A phenylalanine sits on a strand of a cystatin domain-containing protein from Limnohabitans sp. Rim8, sharing a patch of surface with a leucine and a threonine beside an acidic stretch of helix. That protein is our target, and the binder is a 123-residue nanobody. Every structure and outcome here comes from computation, and nothing has been measured at the bench.

The target sequence: MACSPPAPSAPTAPSAPSETSTIQINGPVKTLAGGWTQADSFNEDVQEAARFAVQKQAVLTQSRLIYKDVLSAQTQIIAGLNFQLKVSVTEQDLPRYARVTVWRNLQNQYSLTQWDWTND

The starting nanobody: QVQLQESGGGLVQPGGSLRLSCAASGDGIILLDVGWYRQAPGHQRELVAVKYAFGGTKYTESVKGRFTISRDNARKMVYLQMNSLKPEDTAVYYCNAKIATYEGGLDWVLDYWGQGTQVTVSS

Predicted structure:
């Protein structure tokens, strides 16, 4: 069994702060972000992140992965947007599922930072 | 510095249409919830439409079917298409956005408001 080299490293989003707080001084109300929030699986940003993840994974592993759907989605604001998605794909005509993390930084550049195959 | 600037207001006859635009300026910002509010003289500012980040859209009842909010995330633009305008729609319209910024190593969400654009529906 050959040991695969790790995928090329992608930048990792910073860790989120653990709590939300509100600060108001002489200006708009300011709230600390960073928590995970449920997102609509059909939302266009979620779908775009999912398609990126599958395309990037297919290139990185030289696999025929066909994107099918997002089964669940969460988002996090952390120096950009972090998407945590459960996706369904077809690999060589067989259905498979993965938990994936995609980071879109403040310059709108996407990175696939985690791909974990799951059973469902 | 983050700013919201509305445009597209004006005078229109009943039954007419207008399209309001709102441009957000600033590097490294993320538009989250976006919305339009309006204020007629002698009234409090009221919600017209809101489009939630990663979620759905809501309209106040009096504009459903006539107004459509939309956005362009790449251009940082928010729009309000207003059709079948009525004299009751006369107001100053304000763009609102919750915007994420990155300051001091932390991510912050703030509410921002535009200066308003006048819409007048009159014969």
């Amino acid at each position: 069994m050959a040991c695969s080299p790790p995928a090329p490293s992608a930048p990792t989003a910073p860790s989120a702060p653990s709590e939300t707080s509100t600060i108001q001084i002489n200006g708009p109300v300011k709230t600390l972000a960073g928590g995970w929030t449920q997102a609509d699986s059909f939302n266009e940003d979620v779908q775009e992140a999912a398609r990126f993840a599958v395309q990037k994974q297919a290139v990185l592993t030289q696999s025929r992965l066909i994107y099918k759907d997002v089964l669940s989605a969460q988002t996090q604001i952390i120096a950009g947007l972090n998407f945590q998605l459960k996706v369904s794909v077809t690999e060589q005509d067989l259905p498979r599922y993965a938990r994936v993390t995609v980071w879109r930084n403040l310059q709108n550049q996407y990175s696939l930072t985690q791909w974990d195959w799951t059973n469902d | 510095q983050v700013q919201l600037q509305e445009s597209g207001g004006g005078l229109v006859q009943p039954g007419g249409s207008l399209r309001l635009s709102c441009a957000a300026s600033g590097d490294g910002i993320i538009l989250l919830d976006v919305g339009w509010y309006r204020q007629a003289p002698g009234h409090q500012r009221e919600l017209v439409a809101v489009k939630y980040a990663f979620g759905g859209t809501k309209y106040t009842e009096s504009v459903k079917g006539r107004f459509t909010i939309s956005r362009d995330n790449a251009r940082k633009m928010v729009y309000l298409q207003m059709n079948s305008l009525k004299p009751e729609d006369t107001a100053v319209y304000y763009c609102n956005a919750k915007i994420a910024t990155y300051e001091g190593g932390l991510d912050w969400v703030l509410d921002y408001w535009g200066q308003g654009t006048q819409v007048t529906v009159s014969s």

Numbering runs sequentially along each chain, without an antibody scheme. In the starting model, binder F54 in CDR2 meets that phenylalanine, target F83. In CDR1, binder I30 rests against target G80, L81 and L106, while CDR3 follows target K30 to A33 and reaches I77 to A79. Each candidate is one mutation of the parent, meaning the best design so far, and is compared with it.

The first candidate is L110P, which replaces a CDR3 leucine lying against target P28 and K30. How does it fare compared with the parent?

Result: It is predicted to fare far worse. No reliable docked arrangement emerges. Proline restricts the backbone, so it may disturb the hydrogen bond between neighbouring binder V109 and target T31.

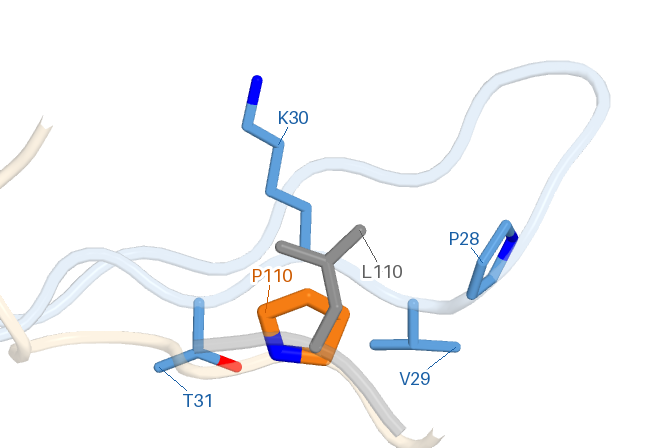
L110P laid onto the parent's pose near target P28, V29, K30 and T31, with the old side chain gray, the new one orange and target residues blue. In every panel, a dashed line is a polar contact in that particular model; only those that persist from model to model count as bonds in the text.

Binder F54 touches target A39, N43, D45, T75, L81 and F83, and shares a backbone hydrogen bond with D40. What would you expect from F54L?

Result: Expect much weaker binding. The model cannot place this nanobody with confidence. Leucine is still hydrophobic, but it probably cannot cover the surface that a broad, flat ring does.

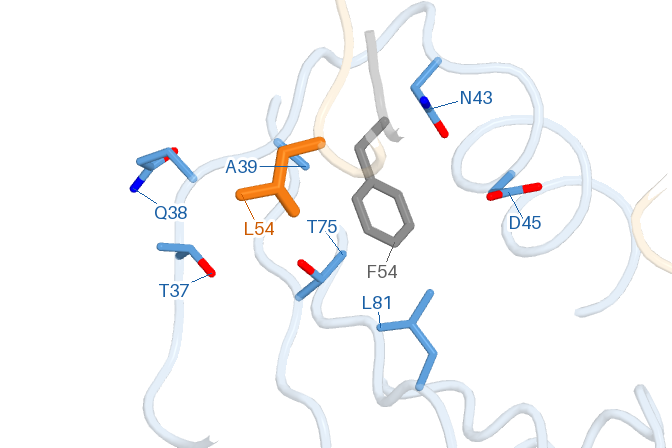
F54L among target T37, Q38, A39, N43, D45, T75 and L81.

In CDR3, binder Y102 leans on target A79 and L106. Is Y102R a gain, a loss or neutral?

Result: A predicted gain, and this candidate becomes the parent. Arginine keeps the contact with target A79 but not L106. Elsewhere, the backbone of binder A53 gains a hydrogen bond to target N43, and binder F54 loses its contact with target D45. The arginine forms no salt bridge, and these small shifts do not clearly explain the improvement.

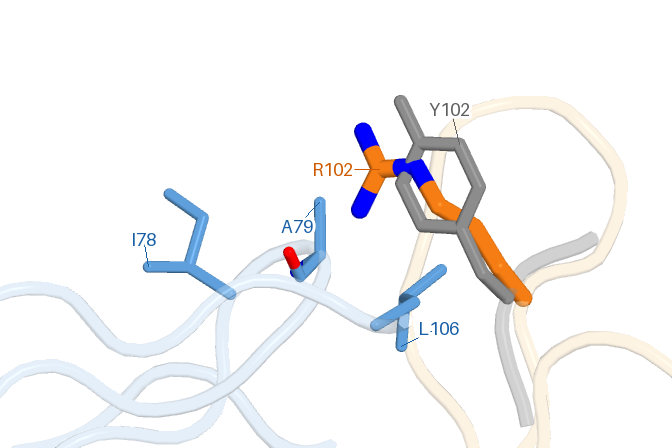
Y102R beside target I78, A79 and L106.

Binder V109, also in CDR3, pairs with target T31 through a hydrogen bond between their backbones. Is binding worse or better with V109A?

Result: Far worse in the prediction, with no convincing complex. Alanine can make the same backbone bond, so the side chain presumably matters indirectly. Branched valine favors an extended chain and may hold this segment in shape for pairing.

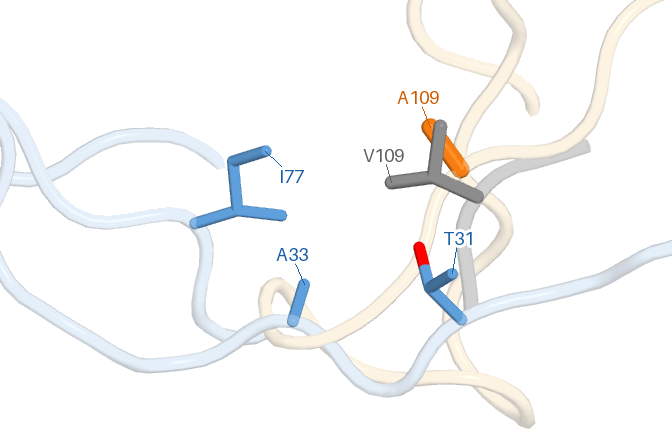
V109A overlaid on the parent's pose, with target T31, A33 and I77.

In the current parent, binder L110 contacts only target K30. Is L110D favorable or unfavorable?

Result: Favorable, as modelled, and it is carried forward with Y102R. Aspartate still lies against target K30. A negative charge near that lysine plausibly helps, although no salt bridge appears. The position evidently does not need a hydrophobic side chain, which fits the idea that proline's problem lies in the backbone.

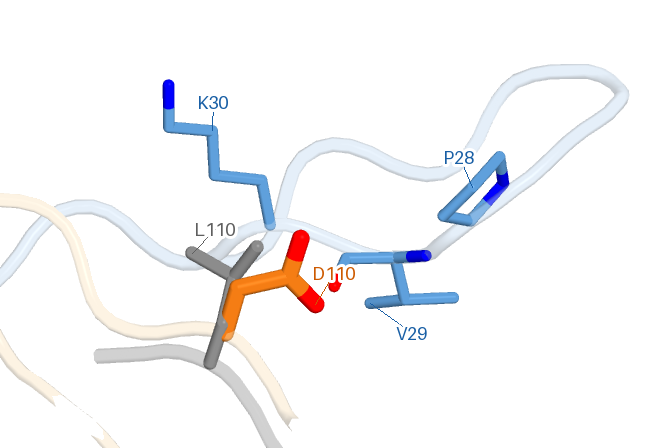
L110D next to target P28, V29 and K30.

Binder K51 in CDR2 forms a salt bridge with target E44, on the helix, in this parent. What's the verdict on K51P?

Result: Unfavorable, with much weaker predicted binding and no trustworthy pose. Proline removes the positive charge and may also distort the backbone leading to binder F54. This candidate cannot separate the two effects.

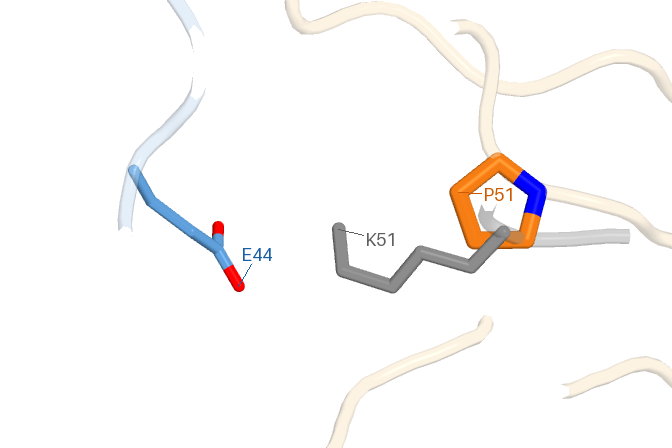
K51P superimposed on the parent's pose, with target E44.

The parent's F54 now contacts target A39, D45, T75, L81 and F83, and keeps its backbone bond to D40. How does F54V compare?

Result: It fares far worse in the calculation, which finds no dependable placement. Valine is short and branches close to the backbone, so it likely cannot reach target L81 and F83.

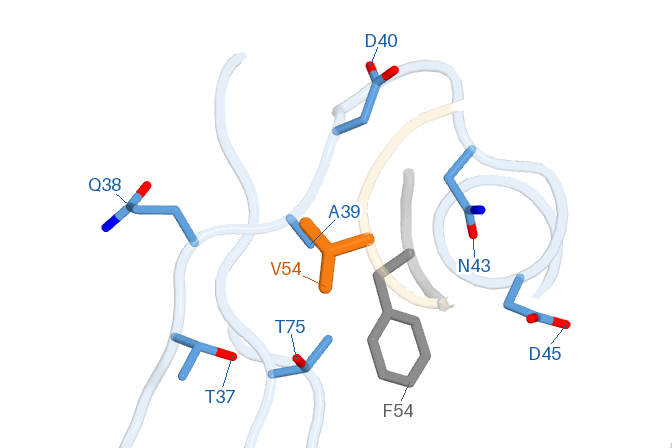
F54V laid onto the parent's pose, with target T37 to D40, N43, D45 and T75.

Binder D107 in CDR3 sits against target I77 and I78, hydrogen-bonds to the backbone of A79, and pairs its own backbone with that of A33. What should we expect from D107E?

Result: Expect far weaker binding. The bound arrangement becomes uncertain even though the charge is unchanged. Glutamate is longer by a methylene group, which probably carries its carboxylate past the spot where it could meet the backbone of target A79.

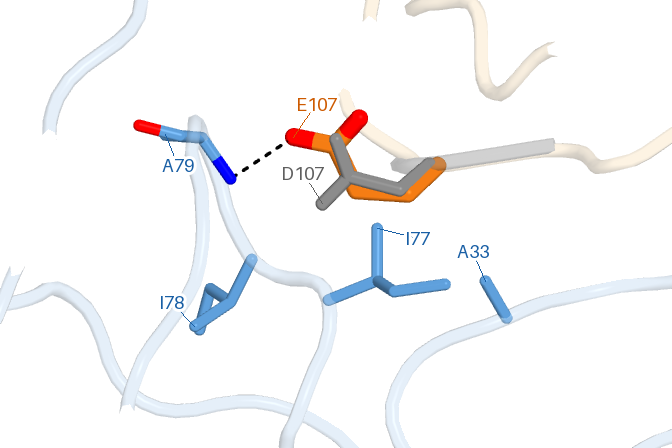
D107E with target A33, I77, I78 and A79.

Binder G28 in CDR1 only grazes target L106. Would you label G28S a gain, a loss or neutral?

Result: A large predicted loss, without a credible docking. So slight a contact does not explain it. Glycine can adopt backbone angles that are costly for other residues, and the loop may rely on that freedom.

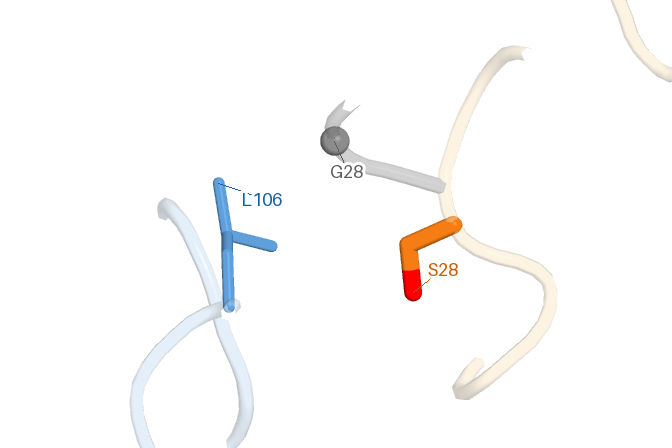
G28S overlaid on the parent's pose near target L106.

F54N puts a small amide in place of the binder ring that touches target A39, D45, T75, L81 and F83. Does that make binding worse or better?

Result: Much worse, according to the model, which settles on no reliable complex. Asparagine is polar and probably makes a poor partner for the oily side chains of target L81 and F83.

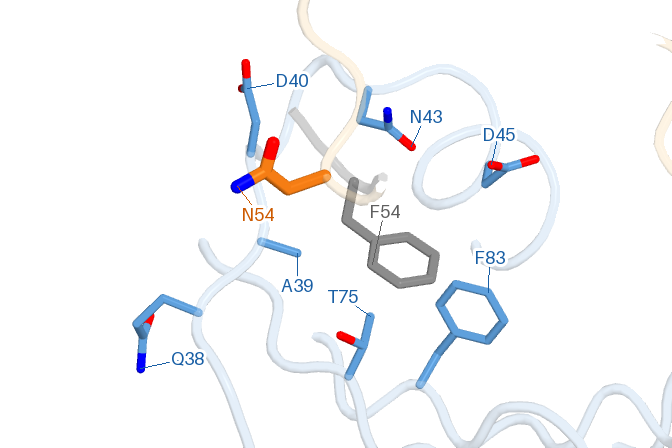
F54N on the parent's pose, with target Q38 to D40, N43, D45, T75 and F83.

Next door in CDR2, binder G55 hydrogen-bonds to target N43 through its backbone. Is G55H favorable or unfavorable?

Result: Favorable in the prediction, so it joins Y102R and L110D in the parent. Histidine keeps the bond to target N43, settles against A39 and D40, and adds hydrogen bonds to D40 and the backbone of Q38. Its ring can both pack and hydrogen-bond, which seems to suit this polar edge of the site.

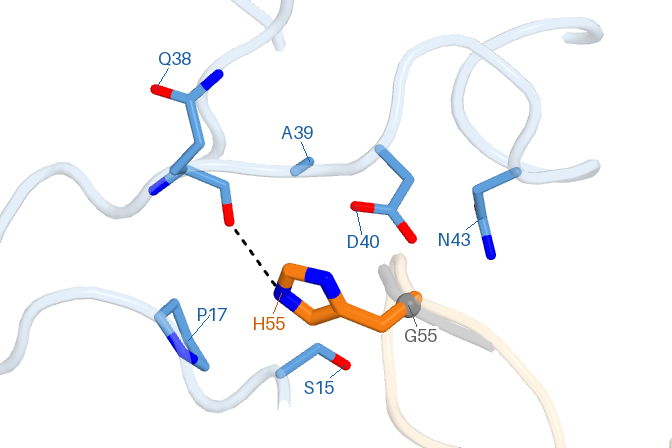
G55H, with the old binder laid onto the new pose, near target S15, P17, Q38, A39, D40 and N43.

With H55 beside it, binder F54 still meets target A39, D45, T75, L81 and F83. What's the verdict on F54L in this setting?

Result: Unfavorable, with far weaker computed binding. This time there is a pose to inspect. Leucine keeps target A39, T75 and the backbone bond to D40, and picks up T37, but loses D45, L81 and F83. Binder A53 gains a backbone hydrogen bond to target N43, while binder H55 loses its hold on target Q38 and A39. The phenylalanine ring appears both to reach the hydrophobic patch and to help position its neighbour.

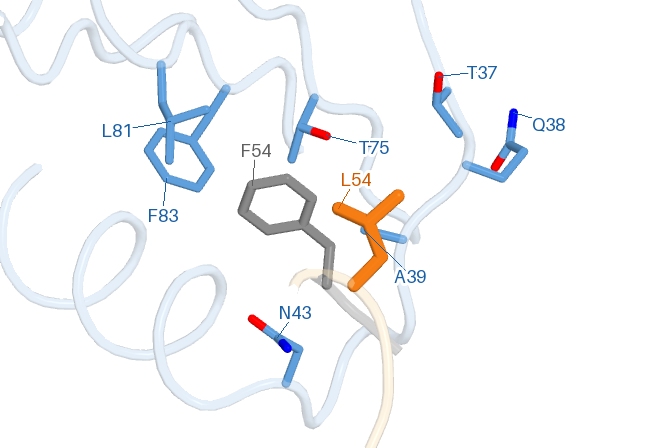
F54L among target T37, Q38, A39, N43, T75, L81 and F83.

Binder H55 rests on target A39 and D40 and hydrogen-bonds with Q38, D40 and N43. What would you expect from H55F?

Result: Expect weaker binding. Phenylalanine lies against target Q38, A39 and D40, but the hydrogen bonds are gone. Ring packing alone apparently does not replace histidine's polar interactions.

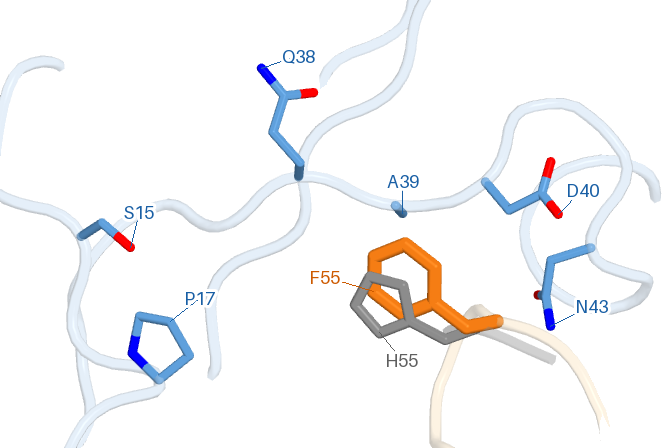
H55F beside target S15, P17, Q38, A39, D40 and N43.

F54Y adds a hydroxyl to the binder ring nestled among target A39, D45, T75, L81 and F83. Is that a gain, a loss or neutral?

Result: A large loss in the model, which leaves the nanobody's placement uncertain. Being aromatic is evidently not enough. The hydroxyl may lack room, or may be buried without a hydrogen-bonding partner.

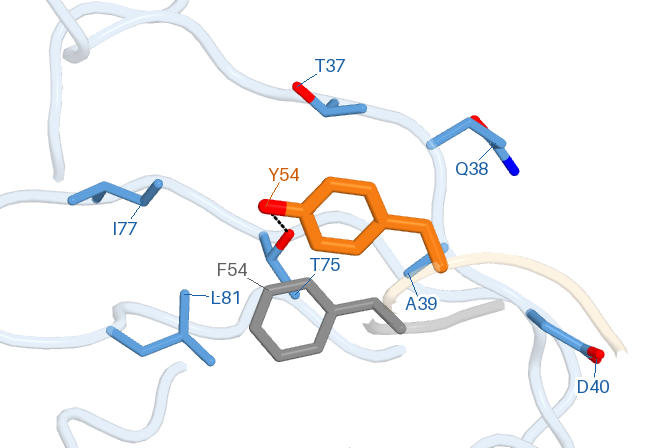
F54Y with target T37 to D40, T75, I77 and L81.

The binder's own L106, in CDR3, presses against target L32. Is binding worse or better with L106I?

Result: Predicted to be far worse. Isoleucine only brushes target L32, and a contact gained between binder A100 and target I77 does not make up for it. Moving the branch closer to the backbone probably spoils the fit, even with size and hydrophobicity preserved.

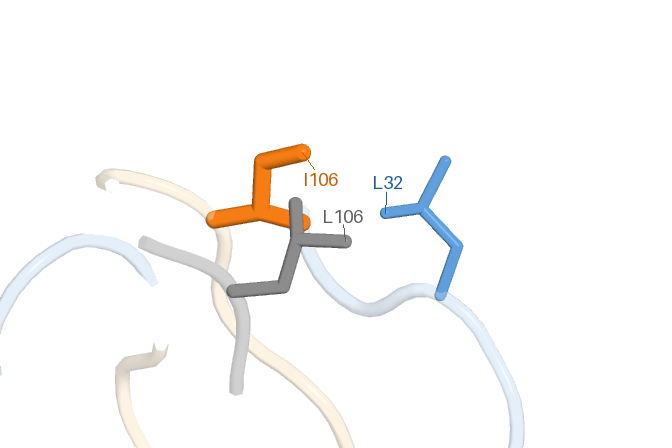
L106I next to target L32.

Binder K58 in CDR2 has no consistent contact with the target. Is K58Y favorable or unfavorable?

Result: Neither; it looks neutral in the prediction, and the parent keeps its lysine. Tyrosine finds no lasting partner either, which suggests that this position lies outside the working interface.

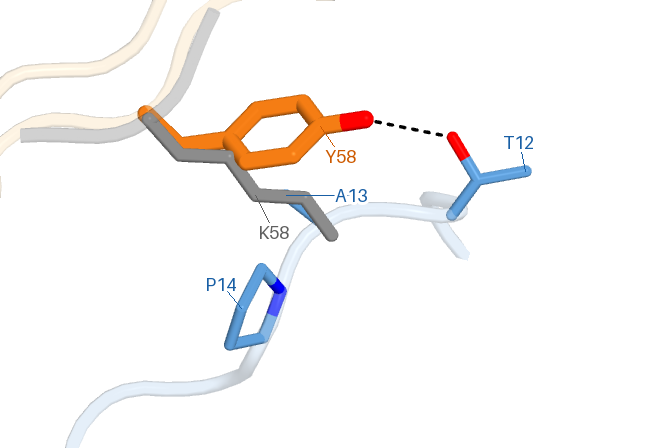
K58Y with target T12, A13 and P14.

H55N swaps in an amide for the binder histidine that engages target Q38, A39, D40 and N43. How does it fare against the parent?

Result: It is predicted to fare worse. Asparagine makes only glancing contact with those residues, although binder A100 gains a contact with target I77. Taken with H55F, this suggests that the position benefits from having a ring's reach and hydrogen-bonding groups together.

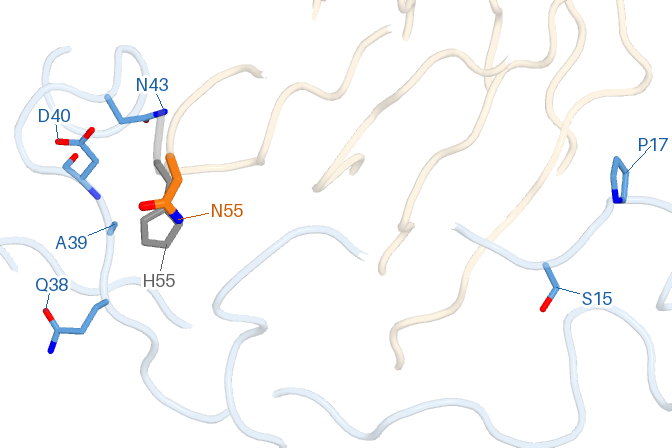
H55N near target S15, P17, Q38, A39, D40 and N43.

The best design overall is G55H+Y102R+L110D. It ranks far above the starting nanobody in the predictions, and its interface is modelled with moderate confidence.

Its sequence: QVQLQESGGGLVQPGGSLRLSCAASGDGIILLDVGWYRQAPGHQRELVAVKYAFHGTKYTESVKGRFTISRDNARKMVYLQMNSLKPEDTAVYYCNAKIATREGGLDWVDDYWGQGTQVTVSS

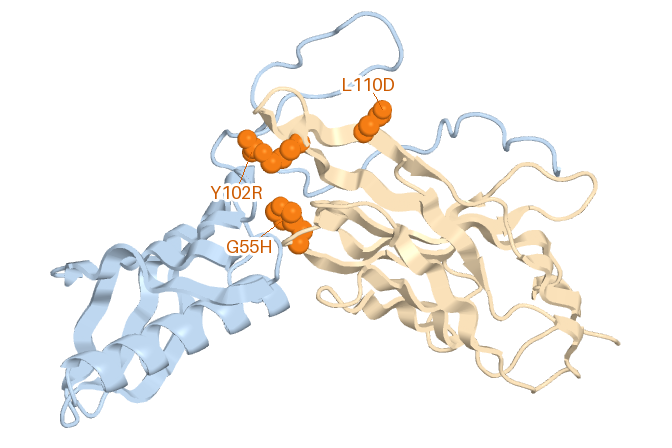
The whole final complex, with the target pale blue, the binder pale orange and the side chains of G55H+Y102R+L110D as orange spheres.

For this target, the predictions favor a binder that grips with both CDR2 and CDR3. In CDR2, they favor phenylalanine at 54, reaching target L81 and F83, and histidine at 55, packing and hydrogen-bonding along target Q38 to D40. Lysine at 51 supplies a salt bridge to target E44.

In CDR3, they favor leucine at 106 against target L32, the short aspartate at 107 for the backbone of target A79, and valine at 109 where the chain pairs with target T31. Aspartate beats leucine at 110, near target K30, and arginine beats tyrosine at 102 for less obvious reasons. Binder I30, L32, N73, E103 and W108 also contact the target, but their preferences are untested.

The predictions argue against proline at binder 51 or 110, serine in place of glycine at 28, and a smaller or more polar residue at 54. They also warn against assuming that similar residues are interchangeable: F54Y, L106I and D107E all look conservative, yet each sharply weakens predicted binding. What they favor is keeping the shape of these closely fitted side chains and adding polar or charged groups around them.